# Side-chain edits in a minibinder against NAD(P)H-hydrate epimerase

The target was NAD(P)H-hydrate epimerase from Planctomycetota.

Target sequence: MKLTREQVRDVDRIAIEEYGLPGIVLMENAGRNTAHLLLEQEPLQTVTICCGKGNNGGDGYVIARHLLNHGYSVKVLLFADPSELMGDAAINFGVLKKMNADITTFPTADEVTDEKLKPLLSGSDWIVDALLGTGTRGELREPFPIIINAINKCDAKVLAVDLPSGLDCNTGEVLGTAVQANITATFVAEKAGFEAESARDVLGEVRVVDIGAPLEIVDRVTQENR

Starting binder: HRHLTPAERRAQERAAAHEEARVQARAIIRRYVGSGDRSAAARRELHRQLNEVFSDLQAQGFGYFDDQEEALETLFTPEELEELFR

Co-folded model of the target and the binder:
């Protein structure tokens, strides 16, 4: 079973709006279970987590918290002004701030340069791509191509949260550039675009991560889409 | 005039909540634009005030947004947003 962008959004919407399952619970499950995938990996000592302003970045903060609680060295890079964060992502970011986590922010796109990124990405065992989620389509906006290309130049292994940033989740097209992942931790189900050859080149090992959404919602969404 | 079904009632409540959020967000944006202050501090305050509106909408079960941009695009057309920020 593979889901489109629209189907995944419907799973989340129905779980939250109709069933009353709070979105922060889904985010906690997503981030916790993804962190546990990383804990299975060797070597794992230092992790850099690259976060965008949306809920994919929110999953990144949850991953960071769980890895920190297991005694790992974690750096978080946020590619937005923290005031742009909202909802569950803002809550989880706030927890990291209270923990005095190692957070570097890039409030504006013009602050994102290879010179600034290289020392922050270098020396990591793993880089976590929490930049962009299933909503990405069309041409990537600055500064995402710069960030993606910088990640791809590193020797570190890469875990993509939900899907590699720069990939269209419906078509599997690479939108100019995409993160080249060793593991893709995808939520609920594989995405429709994962069948494309271009997607297979960047997905690495695909792991479906349970977020705790009731399976009856997933079944309903697939039946309603013919 | 007939009684609303539960689904119709929920849809009417959603529409009313979205309209209230539009009114509040419009007022916040117009005050920001009208102030002429484009400093980082003013932008952060704009974001904070908008987040209060969107958090209230989310607490009512009538929105779950990836970010402020998606929330605004749900509440307003592109033409409306362009006019608001003019």
């Amino acid at each position: 079973m593979k889901l489109t962008r629209e189907q995944v959004r419907d799973v989340d919407r129905i779980a939250i709006e109709e069933y009353g399952l709070p979105g922060i619970v889904l985010m906690e499950n997503a981030g916790r279970n993804t962190a546990h995938l990383l804990l299975e990996q060797e070597p794992l000592q230092t992790v850099t987590i690259c976060c965008g302003k949306g809920n994919n970045g929110g999953d990144g903060y949850v991953i960071a918290r769980h890895l920190l609680n297991h005694g790992y060295s974690v750096k978080v890079l946020l590619f937005a002004d923290p005031s742009e964060l909202m909802g569950d992502a803002a809550i989880n970011f706030g927890v990291l701030k209270k923990m005095n986590a190692d957070i570097t922010t890039f409030p504006t796109a013009d602050e994102v340069t290879d010179e600034k990124l290289k020392p922050l990405l270098s020396g990591s065992d793993w880089i976590v791509d929490a930049l962009l989620g299933t909503g990405t389509r069309g041409e990537l906006r600055e500064p995402f191509p710069i960030i993606i290309n910088a990640i791809n130049k590193c020797d570190a292994k890469v875990l993509a949260v939900d899907l590699p940033s720069g990939l269209d989740c419906n078509t599997g097209e690479v939108l100019g550039t995409a993160v080249q992942a060793n593991i893709t931790a995808t939520f609920v189900a594989e995405k429709a675009g994962f069948e494309a050859e271009s997607a297979r080149d960047v997905l690495g090992e695909v792991r479906v991560v349970d977020i705790g959404a009731p399976l009856e919602i997933v079944d309903r969404v697939t039946q309603e889409n013919r | 005039h007939r009684h609303l079904t539960p689904a119709e009632r929920r849809a009417q409540e959603r529409a009313a909540a979205h309209e209230e959020a539009r009114v509040q967000a419009r007022a916040i944006i117009r005050r920001y634009v009208g102030s002429g202050d484009r400093s980082a501090a003013a932008r952060r305050e704009l974001h904070r005030q908008l987040n209060e509106v969107f958090s209230d909408l989310q607490a009512q079960g009538f929105g779950y947004f990836d970010d402020q941009e998606e929330a605004l695009e749900t509440l307003f057309t592109p033409e409306e947003l362009e006019e608001l920020f003019r």

All structures and outcomes here were computed from models of the interface, not measured.

## Step 1: F54A

The binder's Phe54, in helix 2, rested against target Met86. Cutting it back to alanine was predicted to be tolerated, with no real change, so the starting design stayed. Ala54 still reached Met86, which suggests that this contact did not need the ring.

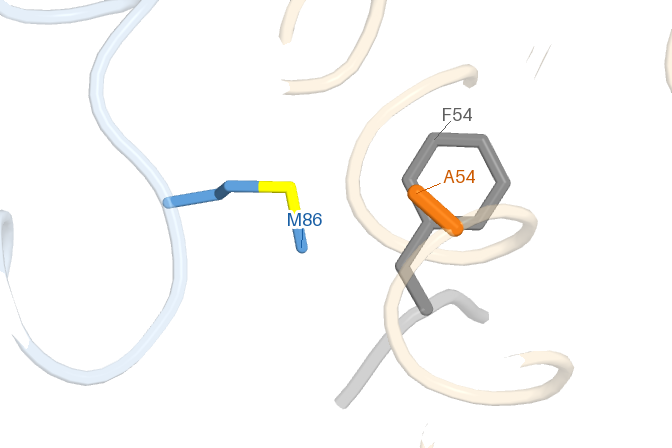
F54A beside target Met86, with the old side chain gray, the new one orange and target residues blue. In every panel, a dashed line is a polar contact in that particular model; the text follows the consensus of the predictions, so the two can differ.

## Step 2: Q58F

Gln58, further along the binder's helix 2, had no steady partner. Phenylalanine was predicted to be tolerated but brought no gain and was not kept. The ring only grazed target Ile16, probably burying too little surface to matter.

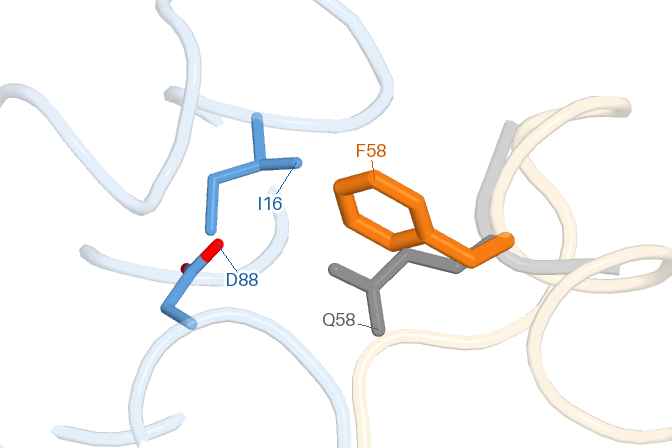
Q58F with target Ile16 and Asp88.

## Step 3: Y64R

The binder's loop residue Tyr64 lay against target Ile16 and Gly23 and hydrogen-bonded to Asp88. Arginine here was predicted to be damaging. It kept both packing contacts and formed salt bridges with target Asp12 and Asp88, so charge pairing apparently could not replace a rigid aromatic ring.

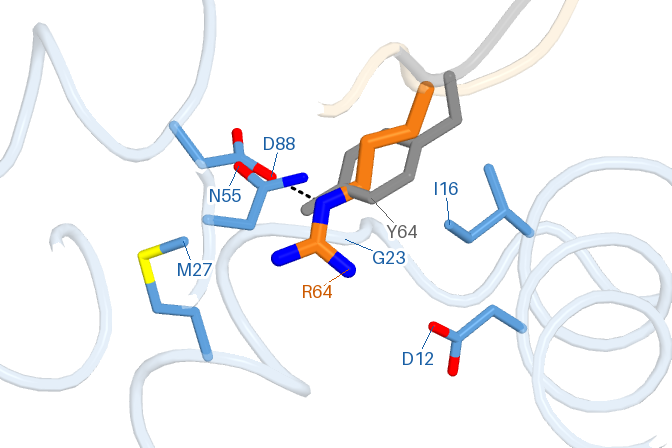
Y64R among target Asp12, Ile16, Gly23 and Asp88.

## Step 4: R44K, G63Y, Q68L

Arg44 in helix 2 paired with target Asp81 and touched Ser83. The binder's loop Gly63 brushed target Glu17, while Gln68 in helix 3 skimmed target Ser83, Glu84 and Met86. Together, the edits were predicted to be severely damaging, and the binder could not be placed reliably. Losing glycine may have strained the loop, but no edit was isolated.

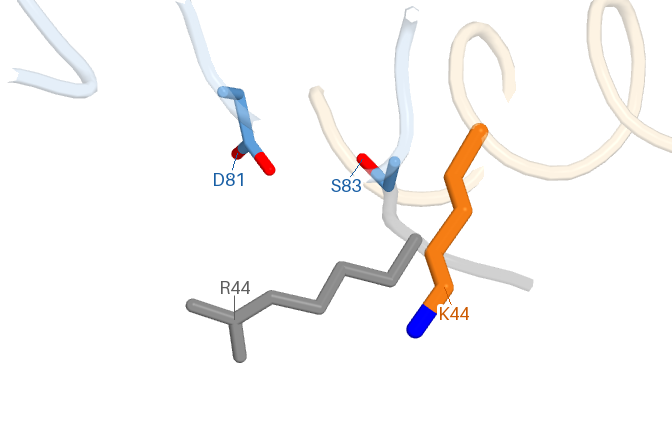
R44K near target Asp81 and Ser83.

## Step 5: Y64N, D67V

Both edits fell in the binder's loop, where Tyr64 met target Ile16, Gly23 and Asp88, and Asp67 leaned on target Lys53. The pair was predicted to be highly damaging. No trustworthy complex emerged, perhaps because an aromatic surface and a negative charge beside lysine vanished together.

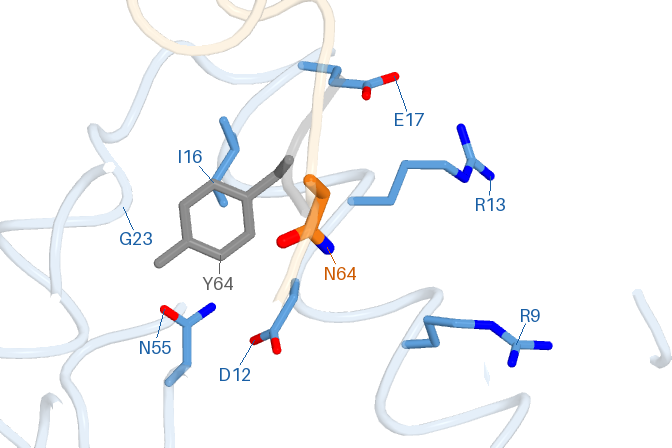
Y64N with target Asp12, Ile16 and Gly23.

## Step 6: R14K, R44E, E70R

The binder's Arg14, Arg44 and Glu70, one on each helix, formed salt bridges with target Glu17, Asp81 and Arg9, respectively. Changing all three was predicted to be damaging. Lys14 kept its bridge, but Glu44 and Arg70 each faced a like charge, making repulsion the likely cause.

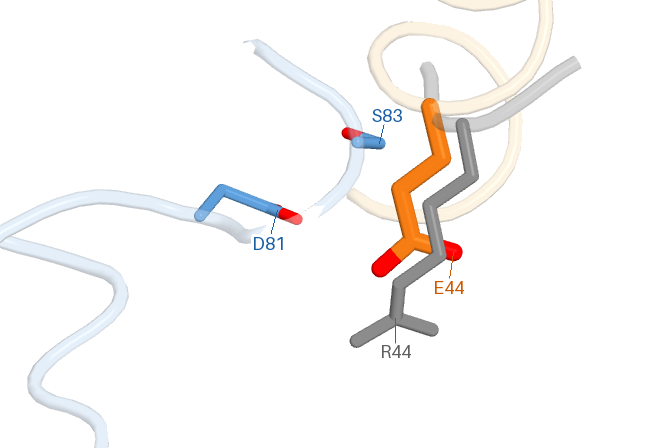
R44E beside target Asp81 and Ser83.

## Step 7: R44K, H47E, Y64R

His47 in helix 2 hydrogen-bonded to target Ser83 and also contacted Glu84. It changed along with Arg44, the partner of target Asp81, and Tyr64, which covered target Ile16. The combination was predicted to be very damaging and left the binding mode uncertain. An acid near target Glu84 may have compounded the cost of Y64R.

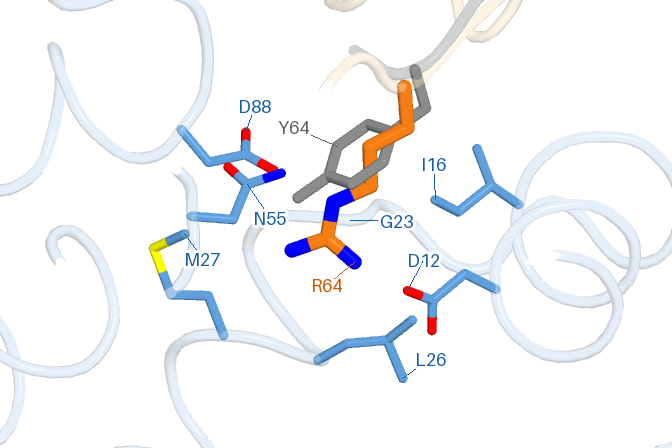
Y64R with target Asp12, Ile16 and Asp88.

## Step 8: G63I, D66E, E69R

In the binder's loop, Gly63 grazed target Glu17, and Asp66 touched target Gly54 and bonded to the Asn55 backbone. Glu69 in helix 3 bridged target Lys53 and Arg141. These edits were predicted to be severely damaging. With no dependable structure, the cause stayed open, although arginine would plausibly repel those two positive residues.

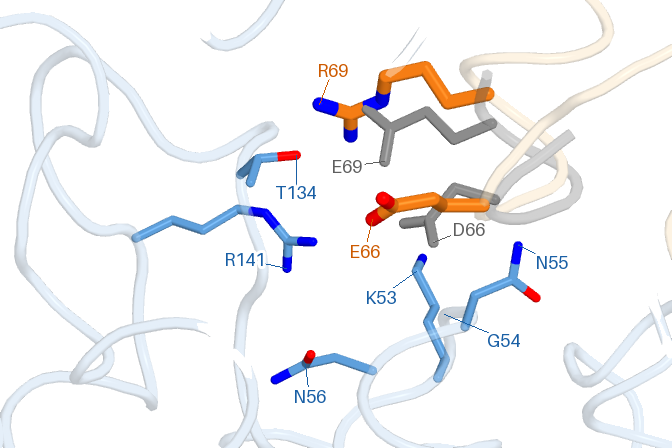
D66E and E69R near target Lys53, Gly54, Asn55 and Arg141.

## Step 9: R14K, E70H

The binder's Arg14 was paired with target Glu17, and its Glu70 with target Arg9. This double edit was predicted to be advantageous and became the best design so far. Lys14 preserved its salt bridge, His70 settled against Arg9, and binder Asp66 lost its contact with target Gly54. These contacts did not explain the gain.

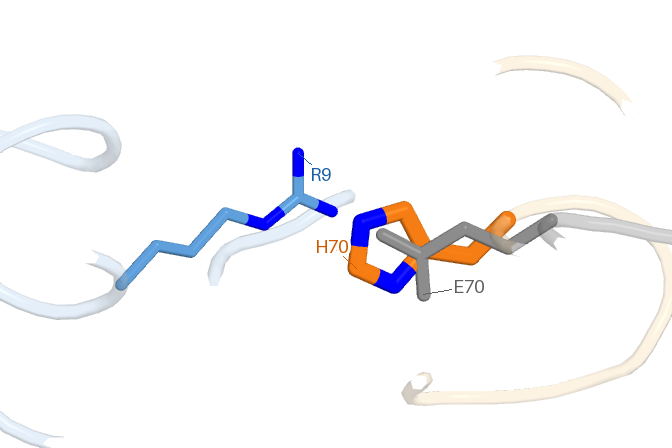
E70H beside target Arg9.

## Step 10: N51A

Asn51 in helix 2 now hydrogen-bonded to the backbone of target Ser83 and Leu85 and touched Met86. Alanine was predicted to be advantageous and was carried forward. It kept only the Met86 contact, while binder Gln68 gained a bond to the backbone of target Glu84. Possibly the asparagine's hydrogen bonds had not repaid the cost of burying a polar group beside methionine.

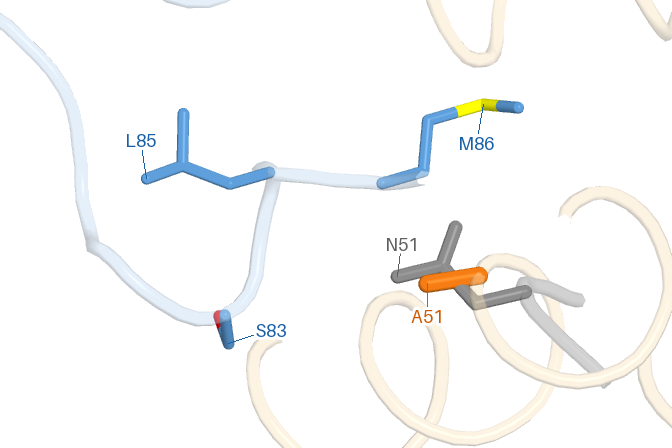
N51A with target Ser83, Leu85 and Met86.

## Step 11: R48N, D66Q, Q68N

Arg48 in helix 2 hardly reached target Ser83. The binder's Asp66 bonded to the backbone of target Asn55, and its Gln68 engaged target Glu84 and Met86. Replacing the trio was predicted to be strongly damaging, with no credible docking arrangement. Altered side-chain lengths at 66 and 68 may have broken hydrogen bonds that depend on precise reach.

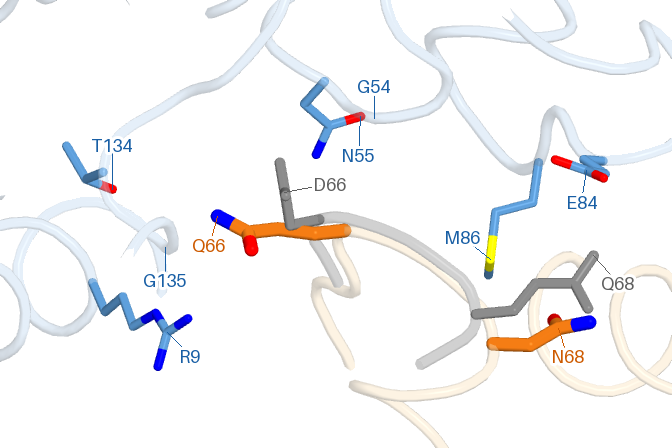
D66Q and Q68N with target Asn55, Glu84 and Met86.

## Step 12: K14Q, D66P

Binder Lys14 held target Glu17, while binder Asp66 used both backbone and side chain to bond to target Asn55. The edits were predicted to be very damaging, and the modelled placement was unreliable. Proline lacks a backbone NH and restricts loop shape, and glutamine cannot form a salt bridge, so either could have contributed.

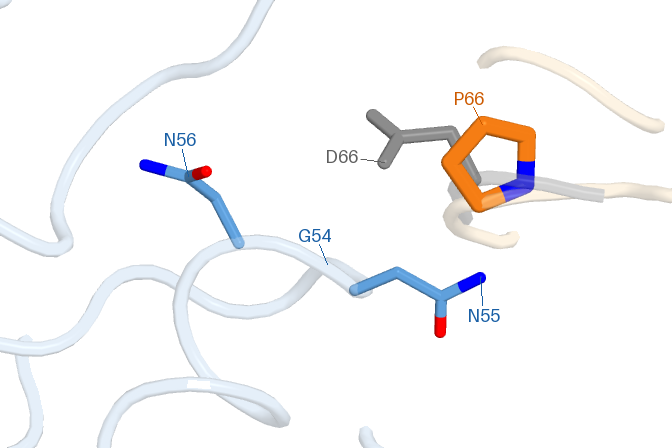
D66P near target Gly54, Asn55 and Asn56.

## Step 13: Q58M, F62K, H70E

The binder's Gln58 lightly touched target Met86, Gly87 and Asp88, its loop Phe62 brushed target Glu17, and its His70 lay on target Arg9. Predicted to be advantageous, this set became the best design so far.

Met58 nestled against Met86, Lys62 stayed marginal, and Glu70 regained the Arg9 salt bridge. Binder Arg10, Tyr64 and Asp66 gained packing against target Glu18, Arg9 and Gly54, respectively. Meanwhile, binder Phe65 left Met86, and Asp66 and Gln68 each lost a hydrogen bond to the target backbone. Nonpolar packing and charge pairing may both have helped, but their shares could not be separated.

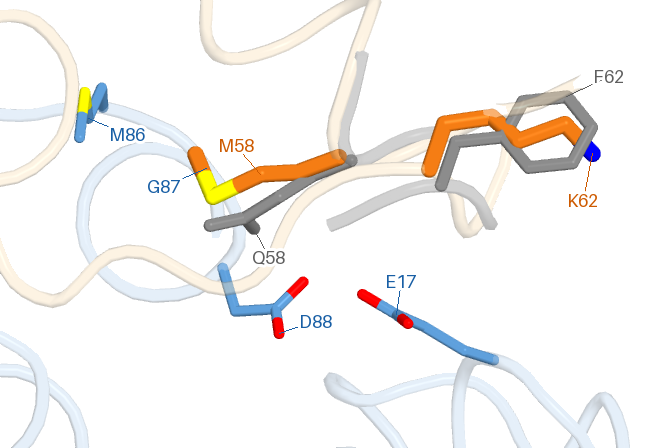
Q58M and F62K with target Glu17, Met86, Gly87 and Asp88.

## Step 14: F65S, D67N, Q68G

The backbone of binder Phe65 bonded to target Asn55, while binder Asp67 and Gln68 touched target Lys53 and Met86, respectively. Editing them together was predicted to be severely damaging. The new contacts could not be determined, but losing a ring and a charge while putting glycine in a helix may have loosened this segment.

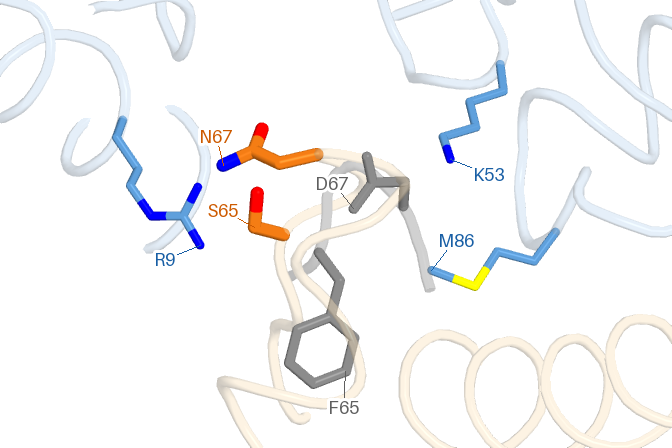
D67N and F65S, overlaid on the earlier design's pose, with target Arg9, Lys53 and Met86.

## Step 15: R10V, K14E, Y64F

In helix 1, Arg10 and Lys14 paired with target Glu18 and Glu17. Binder Tyr64 now contacted target Arg9, Asp12 and Ile16. The outcome was predicted to be damaging. Val10 had no stable contact, Glu14 faced a like charge, and Phe64 kept its packing but lost a hydrogen bond to Asp12. Each edit removed a polar interaction, so any could have mattered.

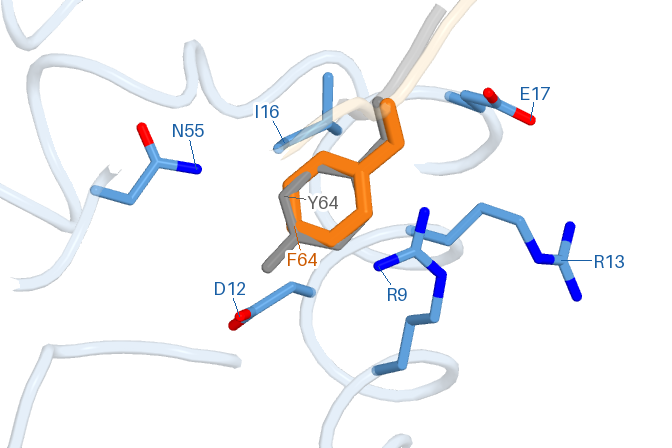
Y64F among target Arg9, Asp12 and Ile16.

## Step 16: Y64R, Q68A

Binder Tyr64 hydrogen-bonded to target Arg9 and Asp12, and binder Gln68 rested on target Met86. These replacements were predicted to be damaging. Arg64 bridged to Asp12 but lost Arg9, and Ala68 scarcely reached Met86. Gains elsewhere, including a salt bridge from binder Asp67 to target Lys53, apparently did not offset the losses.

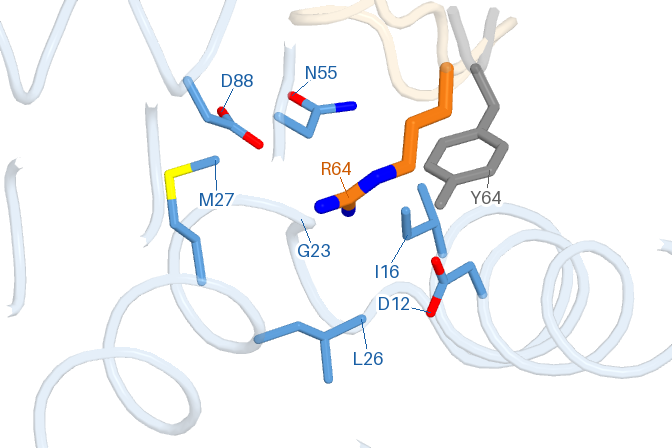
Y64R near target Asp12, Ile16 and Asn55.

## Step 17: R10K, Q68F

Binder Arg10 formed a salt bridge with target Glu18, and binder Gln68 contacted target Met86. The two edits were predicted to be highly damaging. Lys10 bonded only to the Glu18 backbone, Phe68 lay against target Glu84 instead, and binder Asp66 lost a bond to target Asn55. The missing bridge or a poorly fitting ring could have been responsible.

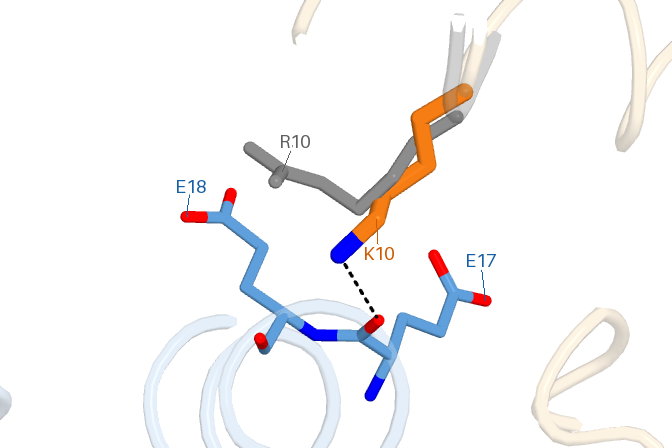
R10K beside target Glu17 and Glu18.

## The best design and what the predictions favored

The step 13 design was the overall best, predicted to be far better than the start. It carried R14K, N51A, Q58M and F62K.

Final binder: HRHLTPAERRAQEKAAAHEEARVQARAIIRRYVGSGDRSAAARRELHRQLAEVFSDLMAQGKGYFDDQEEALETLFTPEELEELFR

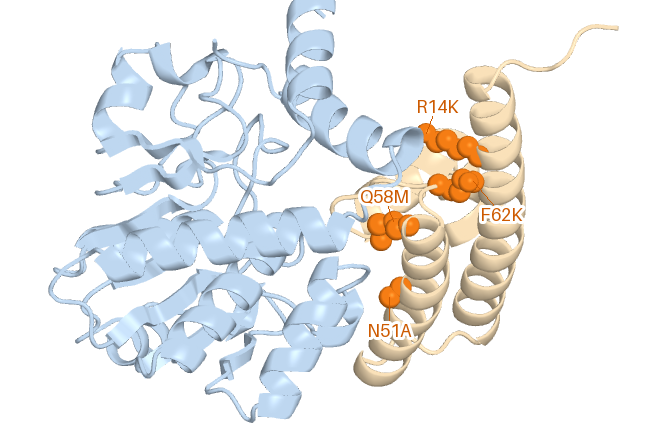
The final complex, with the target pale blue, the binder pale orange and side chains that differ from the start as orange spheres.

In the binder's loop, the predictions favored tyrosine at 64, offering a ring to target Ile16 and a hydroxyl to Asp12. They also favored aspartates at 66 and 67, beside target Asn55 and Lys53. Around the loop, complementary charges suited the target: binder Arg10, Lys14 and Arg44 faced target Glu18, Glu17 and Asp81, while binder Glu69 and Glu70 faced target Arg141 and Arg9. Histidine also served at 70.

Target Met86 was best surrounded by the binder's nonpolar Ala51, Phe54 and Met58, together with Gln68, although alanine sufficed at 54.

The predictions disfavored arginine at 64, like charges across the interface, and every variant that altered binder Gly63, Asp66, Asp67 or Gln68. Of these, only Y64R was tested alone, so the other cautions rest on combined edits.